# Fitting a nanobody to DinB

How does a binder cover a surface that is both greasy and charged? On damage-inducible protein DinB from Actinomycetota, this site mixes aromatic rings with acidic side chains across loops, helices and strands. Burying a ring can pay, but burying a charge without a partner usually costs.

The target, possibly one domain of the protein: MQALLVNKQVLFAFHGRASRDRGFPYFCPYSLLMTIGLDRLLRHMGWANQKTIAHLESLSAESLMAFATNSEWFVAEILHHIVDSADHYAFRISGKPALSLPGEPCIDDVKQISDLARIKEQAAIVDAALLECVKLDDVQLEFENYSGKMVKRWRSTILSQAIHHATEHRAQIASALEARGFVAVDLDELDLWSYEIETGR

The starting nanobody: QVQLQESGGGLVQAGGSLRLSCAASGIIFSRYNMAWYRQTPGKQRERIAIISHSGSTDYVDSVKGRFTISRDDAKNTMYLQMNSLIPEDTAVYYCNLAQLVFDGREQFWGRGTQVTVSS

In silico complex, binder last:
């Protein structure tokens, strides 16, 4: 089954042939299909990550020690994990981590407020590198997972996972802040509605 | 294979102290966050203390100021010092090791050790 070009001049069904009918074009009119690419979603992710870090910069150092209500992790560790995992995803997709060290990704922990300036810069670099990965051909990659087992993953799957992973962990940060009495990052200010309002897309 | 062994539980009078230990083998301890959970019959496990791989700690309100979590990465051991024990602290105590990995998470649990605080 072959994907259609979304140009309105030529259209085909994804799962079969268009039926022939005198009242309709020989091809299905798929020119109205959505063409939202991973690049738009990755730009939203980077924007949301930056706003989350900026929010944390406005809070007391104690907020970094707020634990997630349903996990074994503190806000600082969750933030570190968002950025460190994104660098691992970039490494898997392109063969090199975005944060410029040869070999395996490794970034320093977030321990205090002054570390937030560093992690903010690192997040911007990694998120930009993931956005560049959209330009690569979608192929299945084979690599060892964290437990040493060989797995096969499409590049597009890894990019999609990066988006969901960051979204889930930003929600954990918000929950941890709220549970400990800090002003939580407002997830409604980080959603795609807010992004579209701010950027026009 | 990773193995966790709790020790130090038992019977103690209210107001007393106990020190729990959790020894790990088959693992590089310093990469893991470690936590103590406790469970009373009919309730879900409650995480009461946590120490991150970077040394940061936190506690639920019911044990703050009374319990202290610590780790000795060179000995692959985590501790819970429990002071000023009250009957409500009676539970099975479990150690937990966890780390976030880029494609999921990894957790290990001990078998648990009974702590009974008598009035």
């Amino acid at each position: 089954m072959q994907a259609l070009l979304v140009n309105k001049q030529v259209l085909f069904a994804f799962h079969g042939r268009a039926s022939r009918d005198r009242g309709f074009p020989y091809f299905c009119p798929y020119s109205l299909l959505m063409t939202i690419g991973l690049d738009r979603l990755l730009r939203h992710m980077g924007w949301a990550n930056q706003k989350t870090i900026a929010h944390l910069e406005s809070l007391s150092a104690e907020s970094l020690m707020a634990f997630a209500t349903n996990s074994e992790w503190f806000v600082a560790e969750i933030l570190h994990h968002i950025v460190d995992s994104a660098d691992h995803y970039a490494f898997r997709i392109s063969g090199k981590p975005a944060l410029s060290l040869p070999g395996e990704p490794c970034i320093d922990d977030v321990k205090q407020i002054s570390d937030l300036a560093r992690i903010k810069e690192q997040a911007a670099i990694v998120d930009a590198a993931l956005l560049e990965c959209v330009k690569l051909d979608d192929v299945q990659l084979e690599f060892e997972n964290y437990s040493g087992k060989m797995v096969k993953r499409w590049r597009s799957t890894i990019l999609s996972q990066a988006i969901h992973h960051a979204t889930e962990h930003r929600a954990q940060i918000a929950s941890a802040l709220e549970a400990r009495g800090f002003v939580a990052v407002d997830l409604d200010e980080l959603d795609l509605w807010s992004y579209e309002i701010e950027t026009g897309r | 294979q990773v193995q966790l062994q709790e020790s130090g539980g038992g019977l103690v009078q209210a107001g007393g102290s106990l020190r729990l230990s959790c020894a790990a083998s088959g693992i590089i301890f310093s990469r893991y966050n470690m936590a103590w959970y406790r469970q009373t019959p009919g309730k879900q496990r409650e995480r009461i203390a946590i120490i991150s791989h970077s040394g940061s700690t936190d506690y639920v309100d019911s044990v703050k100021g009374r319990f202290t979590i610590s780790r000795d990465d060179a000995k692959n051991t985590m501790y819970l010092q429990m002071n000023s024990l009250i009957p409500e602290d009676t539970a099975v105590y479990y150690c937990n090791l966890a780390q976030l990995v880029f494609d999921g998470r990894e957790q290990f649990w001990g078998r648990g050790t009974q702590v009974t605080v008598s009035s």

Every structure and binding effect here is computed, not measured. Residues are numbered sequentially along each chain, not by an antibody scheme. Swaps are always in the binder, and each variant is built on and compared with the incumbent, the best design so far.

## 1. S56N and V101W

S56 in CDR2 rests on the target's F74, and V101 in CDR3 on its Y146. What happens when both grow?

The pair is predicted to boost binding greatly and becomes the incumbent. N56 adds the target's M65, W101 keeps Y146, and binder D103 gains a hydrogen bond to Y146's backbone. Broader coverage may explain it, though neither swap is tested alone.

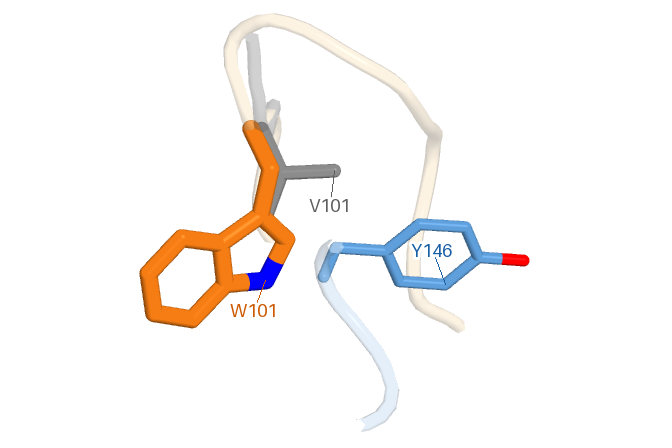
V101W beside Y146, with the old side chain gray, the new one orange and target residues blue. These views use one predicted model apiece and draw its polar contacts as dashes; the text follows the consensus of the predictions, so the two can differ.

## 2. N33R, N56D and R105N

In CDR1, N33 hydrogen-bonds to the target's E77 and E72 backbone. N56 touches M65 and F74, while R105 pairs with E72 and lies against W73. Can the charges be rearranged?

This variant is inferior by the score. R33 takes over the E72 salt bridge, but N33's hydrogen bonds vanish, D56 leaves F74 and N105 only grazes the target. The relocated bridge apparently cannot cover those losses.

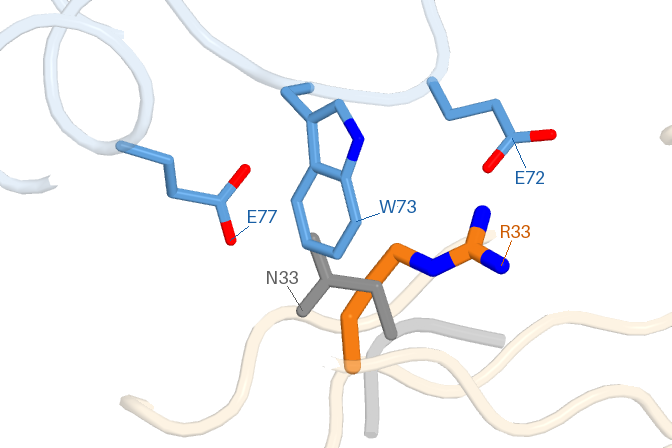
N33R with the target's E72, W73 and E77.

## 3. S52T, N56D and G104R

S52 meets the target's F74, N56 meets M65 and F74, and G104 skims Y146. Will a methyl group and new charges fit?

Predicted binding falls sharply. No reliable pose emerges, so contacts cannot tell us which swap is responsible.

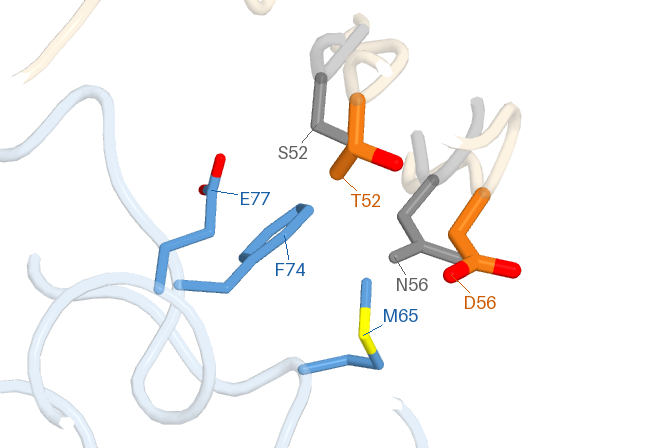
S52T and N56D near the target's M65, F74 and E77.

## 4. I50F, N56D and D58Y

I50 lies against the target's F67 and E72, N56 against M65 and F74, and D58 touches F67 while pairing with R180. How about adding rings and moving the acid?

By the score, the result is far inferior, and its placement is uncertain. Crowding or removal of R180's partner could contribute, but both are guesses.

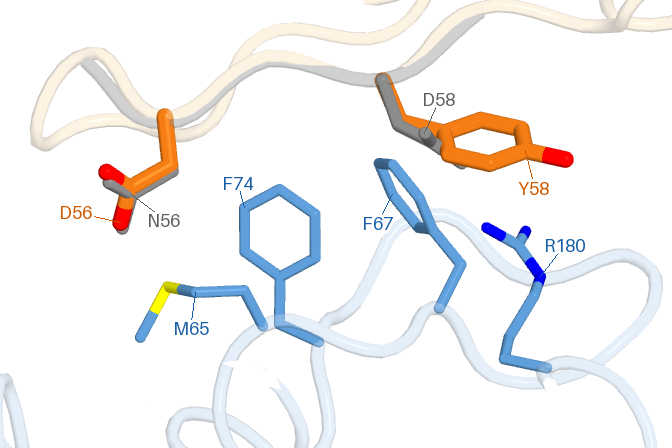
D58Y and N56D laid onto the earlier design's pose, near the target's M65, F67, F74 and R180.

## 5. N33T, N96K and R105A

N33 bonds to the target's E72 and E77, N96 hardly reaches E72, and R105 engages E72 and W73. Can lysine serve E72 from another direction?

These swaps are predicted to diminish binding greatly. K96 does form a salt bridge with E72, but T33 and A105 make only faint contact, and the pose shifts. Again, a new charge pair seems a poor trade for the existing network.

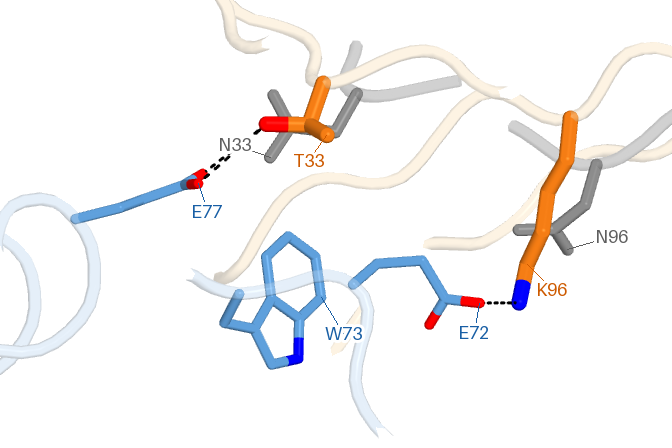
N33T and N96K beside the target's E72, W73 and E77.

## 6. S52R

Little S52 sits against the target's F74, with acidic E77 nearby. What does arginine do here?

It proves far inferior by the score. R52 keeps F74 and pairs with E77, yet binder N33 loses its bond to the E72 backbone and I50 leaves F67. The long side chain probably displaces its neighbors.

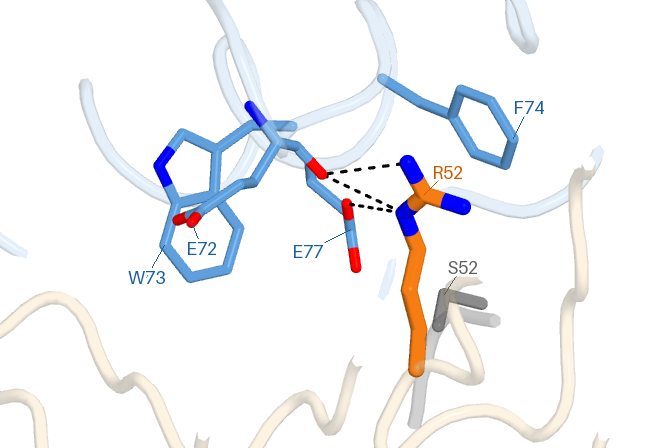
S52R among the target's E72, W73, F74 and E77.

## 7. S54L, Q99R and E106L

S54 has no lasting contact, Q99 brushes the target's W73, and E106 rests on Y146. What follows from two leucines and an arginine?

Together they are predicted to boost binding, giving a new incumbent. L54 reaches the target's F74, D109 and K111, and R99 pairs with E104, while L106 scarcely meets Y146. Binder R31 gains P105, though F102 loses Y89 and F143. Wider coverage plausibly helps, but the credit cannot be divided.

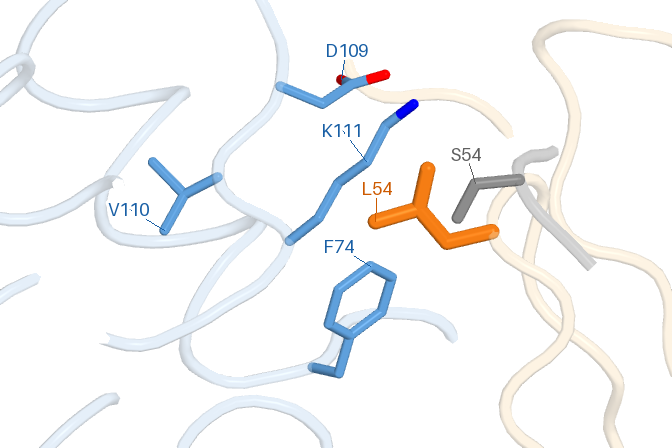
S54L beside the target's F74, D109, V110 and K111.

## 8. L54Y

L54 now nestles against the target's F74, D109 and K111. Does tyrosine suit the same spot?

The swap is predicted to diminish binding severely. Y54 adds M65 and V110, including a hydrogen bond to V110's backbone, while binder R31 loses P105. The contacts do not readily explain so large a drop.

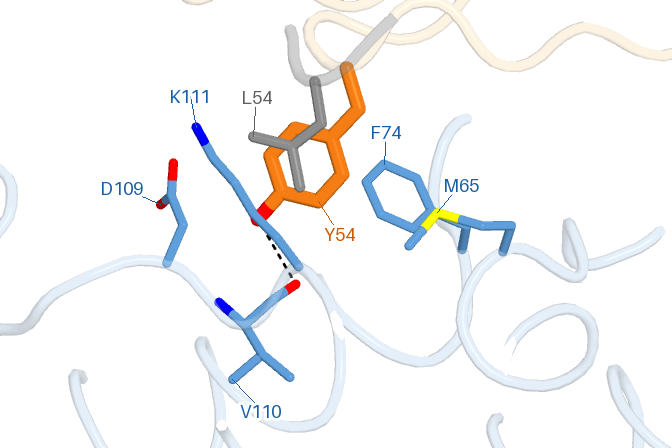
L54Y with the target's M65, F74, D109, V110 and K111.

## 9. S52T and N56R

In the incumbent, S52 touches the target's F67 and F74. N56 touches M65 and F67 and hydrogen-bonds to M65's backbone. Can both be enlarged?

The score puts this variant far behind. T52 keeps both rings, but R56 retains only packing on M65. Binder D58 and R99 also lose their salt bridges, suggesting that the disturbance spreads.

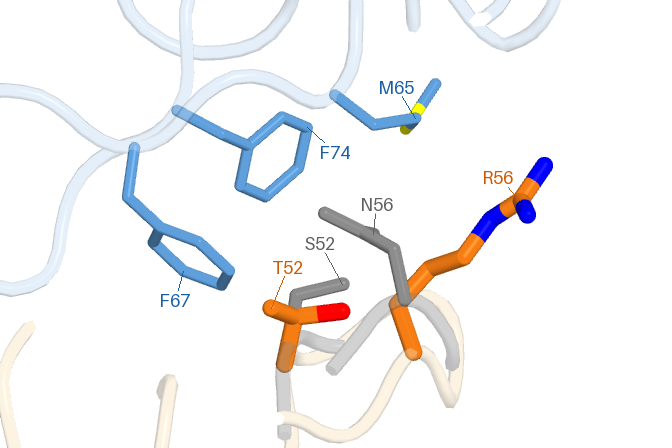
N56R and S52T near the target's M65, F67 and F74.

## 10. N56F

N56 holds the target's M65 backbone amid greasy neighbors, including F67. Would a ring serve instead?

A large loss of binding is predicted. F56 lies against M65 and F74 but cannot make the side-chain hydrogen bond, which probably matters more than greasiness.

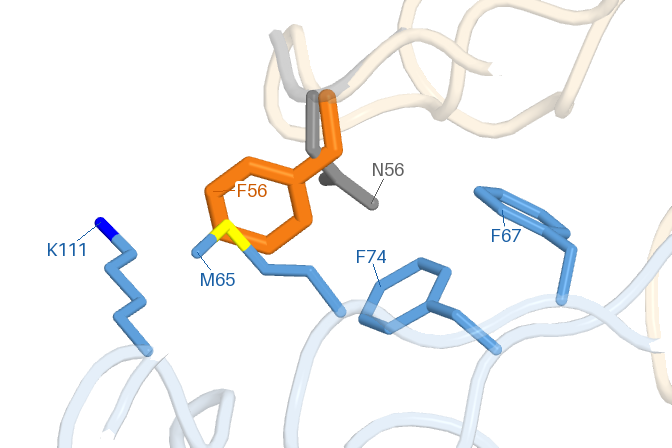
N56F among the target's M65, F67, F74 and K111.

## 11. N56V

What about compact valine in place of N56, with its M65 bond and F67 contact?

Valine is inferior by the score. It touches only the target's M65, and binder Q107 loses a hydrogen bond to E72. Since a small hydrophobe also falls short, bulk alone seems an unlikely explanation.

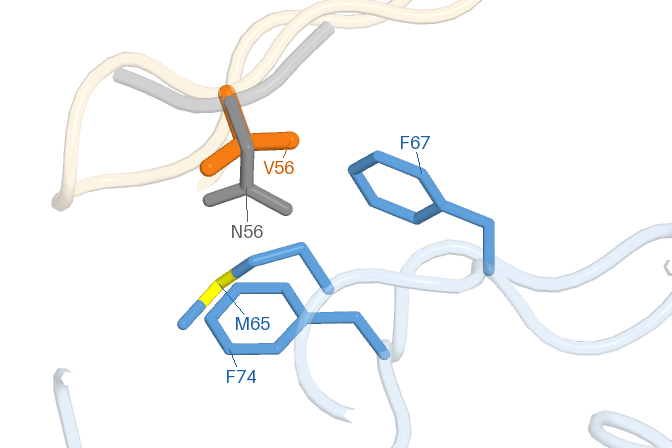
N56V beside the target's M65, F67 and F74.

## 12. N33G

N33 bonds to the target's E77 and E72 backbone. What if its side chain simply goes?

Predicted binding drops steeply. G33 makes no stable contact, binder H53 leaves F74, and N56 loses its M65 bond. This lone swap suggests that N33 also steadies the surrounding interface.

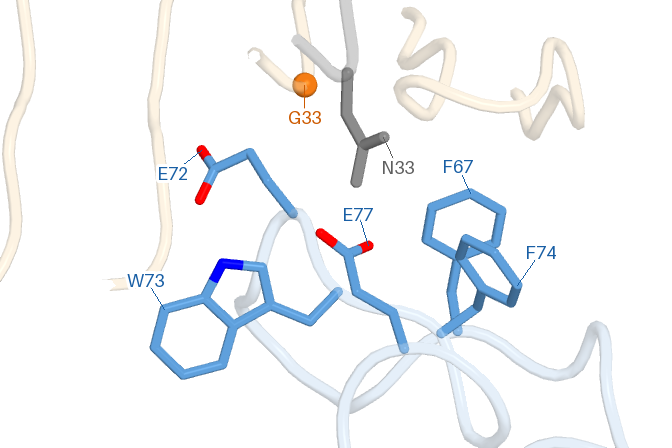
N33G with the target's F67, E72, W73, F74 and E77.

## 13. F102W

F102 lies against the target's helical S85, H88 and R92, its backbone bonding to S85. Is there room for a larger ring?

Tryptophan is superior by the score and joins the incumbent. W102 keeps those contacts, adds Y89 and F143, and bonds to Y89 through its backbone. The broader ring likely fills this space better, even though binder R99 loses its salt bridge.

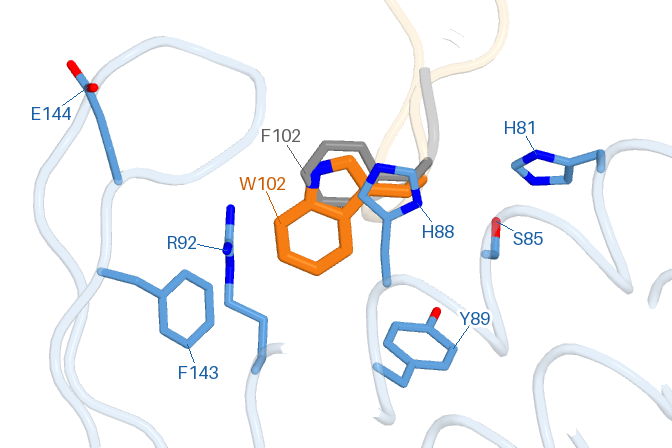
F102W among the target's H81, S85, H88, Y89, R92, F143 and E144.

## 14. N56F alongside W102

N56 still bonds to the target's M65 and touches F67. Does phenylalanine fare differently in this background?

It is again predicted to diminish binding, though less drastically. F56 touches only M65, and binder S52 loses F67. The missing hydrogen bond remains a likely cause.

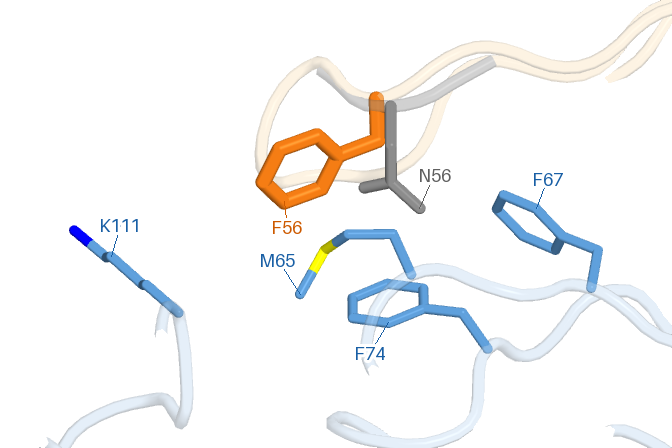
N56F near the target's M65, F67, F74 and K111.

## 15. I50F and W102N

I50 meets the target's F67 and E72, while W102 stretches from the S85 helix to F143. Can one position gain a ring as the other gives one up?

The combination is far inferior by the score and yields no dependable pose. Losing tryptophan's surface is a plausible cause, but I50F also appeared in an earlier variant with no clear placement.

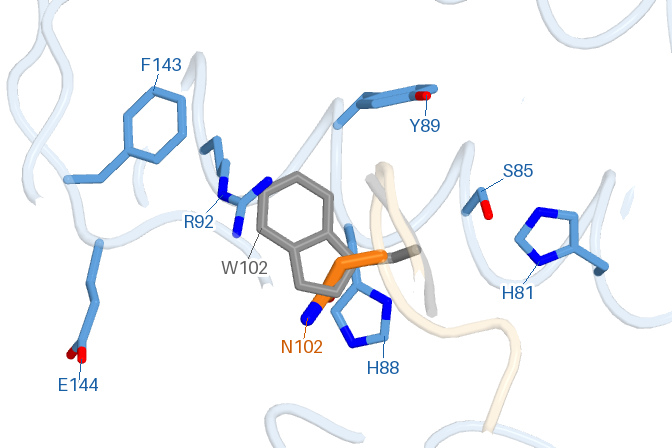
W102N with the target's H81, S85, H88, Y89, R92, F143 and E144.

## 16. R31L, L100T and Q107R

R31 touches the target's P105 and pairs with D109. L100 covers W73, E77 and H81, and Q107 hydrogen-bonds to E72. What comes of changing all three?

The variant is predicted to diminish binding markedly. R107 forms a salt bridge with E72, but L31 loses its hold and T100 gives up E77. Those losses probably outweigh the new pairing.

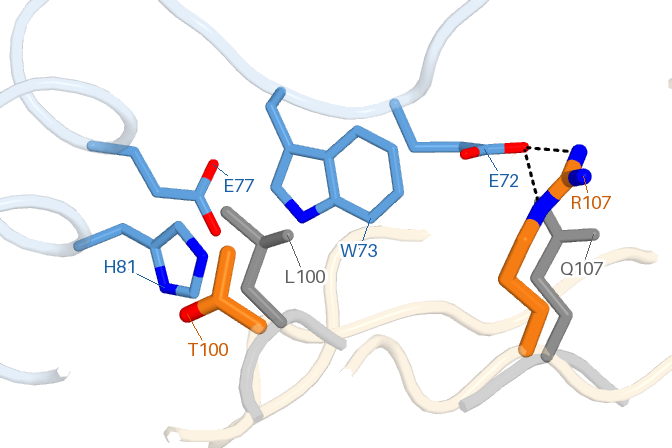
L100T and Q107R beside the target's E72, W73, E77 and H81.

## What this target wants

The best design is variant 13, carrying S54L, S56N, Q99R, V101W, F102W and E106L. It is far superior to the start by the score, with a confidently predicted interface.

Its sequence: QVQLQESGGGLVQAGGSLRLSCAASGIIFSRYNMAWYRQTPGKQRERIAIISHLGNTDYVDSVKGRFTISRDDAKNTMYLQMNSLIPEDTAVYYCNLARLWWDGRLQFWGRGTQVTVSS

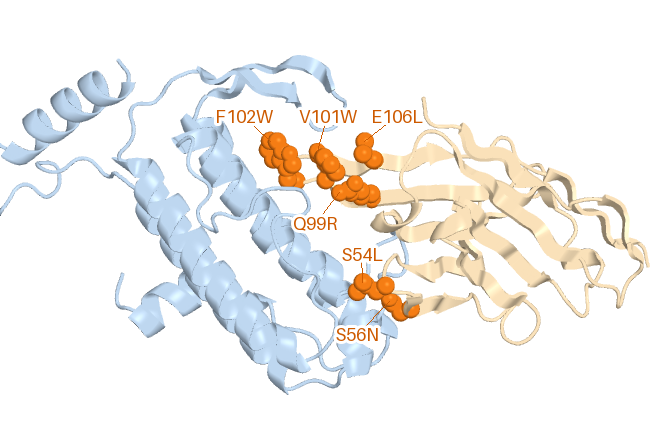
The final complex, with the target pale blue, the binder pale orange and side chains changed from the start as orange spheres.

The predictions favor neutral hydrogen-bonding amides at binder positions 33 and 56: N33 for the target's E72 backbone and E77, and N56 for its M65 backbone. They favor tryptophan at 102, between the S85 helix and F143, and, around F74, small serine at 52 and leucine over tyrosine at 54.

With less direct evidence, they support keeping binder I50 on F67, L100 on W73 and H81, W101 on Y146, and the salt bridges from binder R31 and D58 to target D109 and R180.

They disfavor hydrophobes at 56, arginine at 52, and new salt bridges to the target's E72 or E77 that come at the expense of existing hydrogen bonds and packing.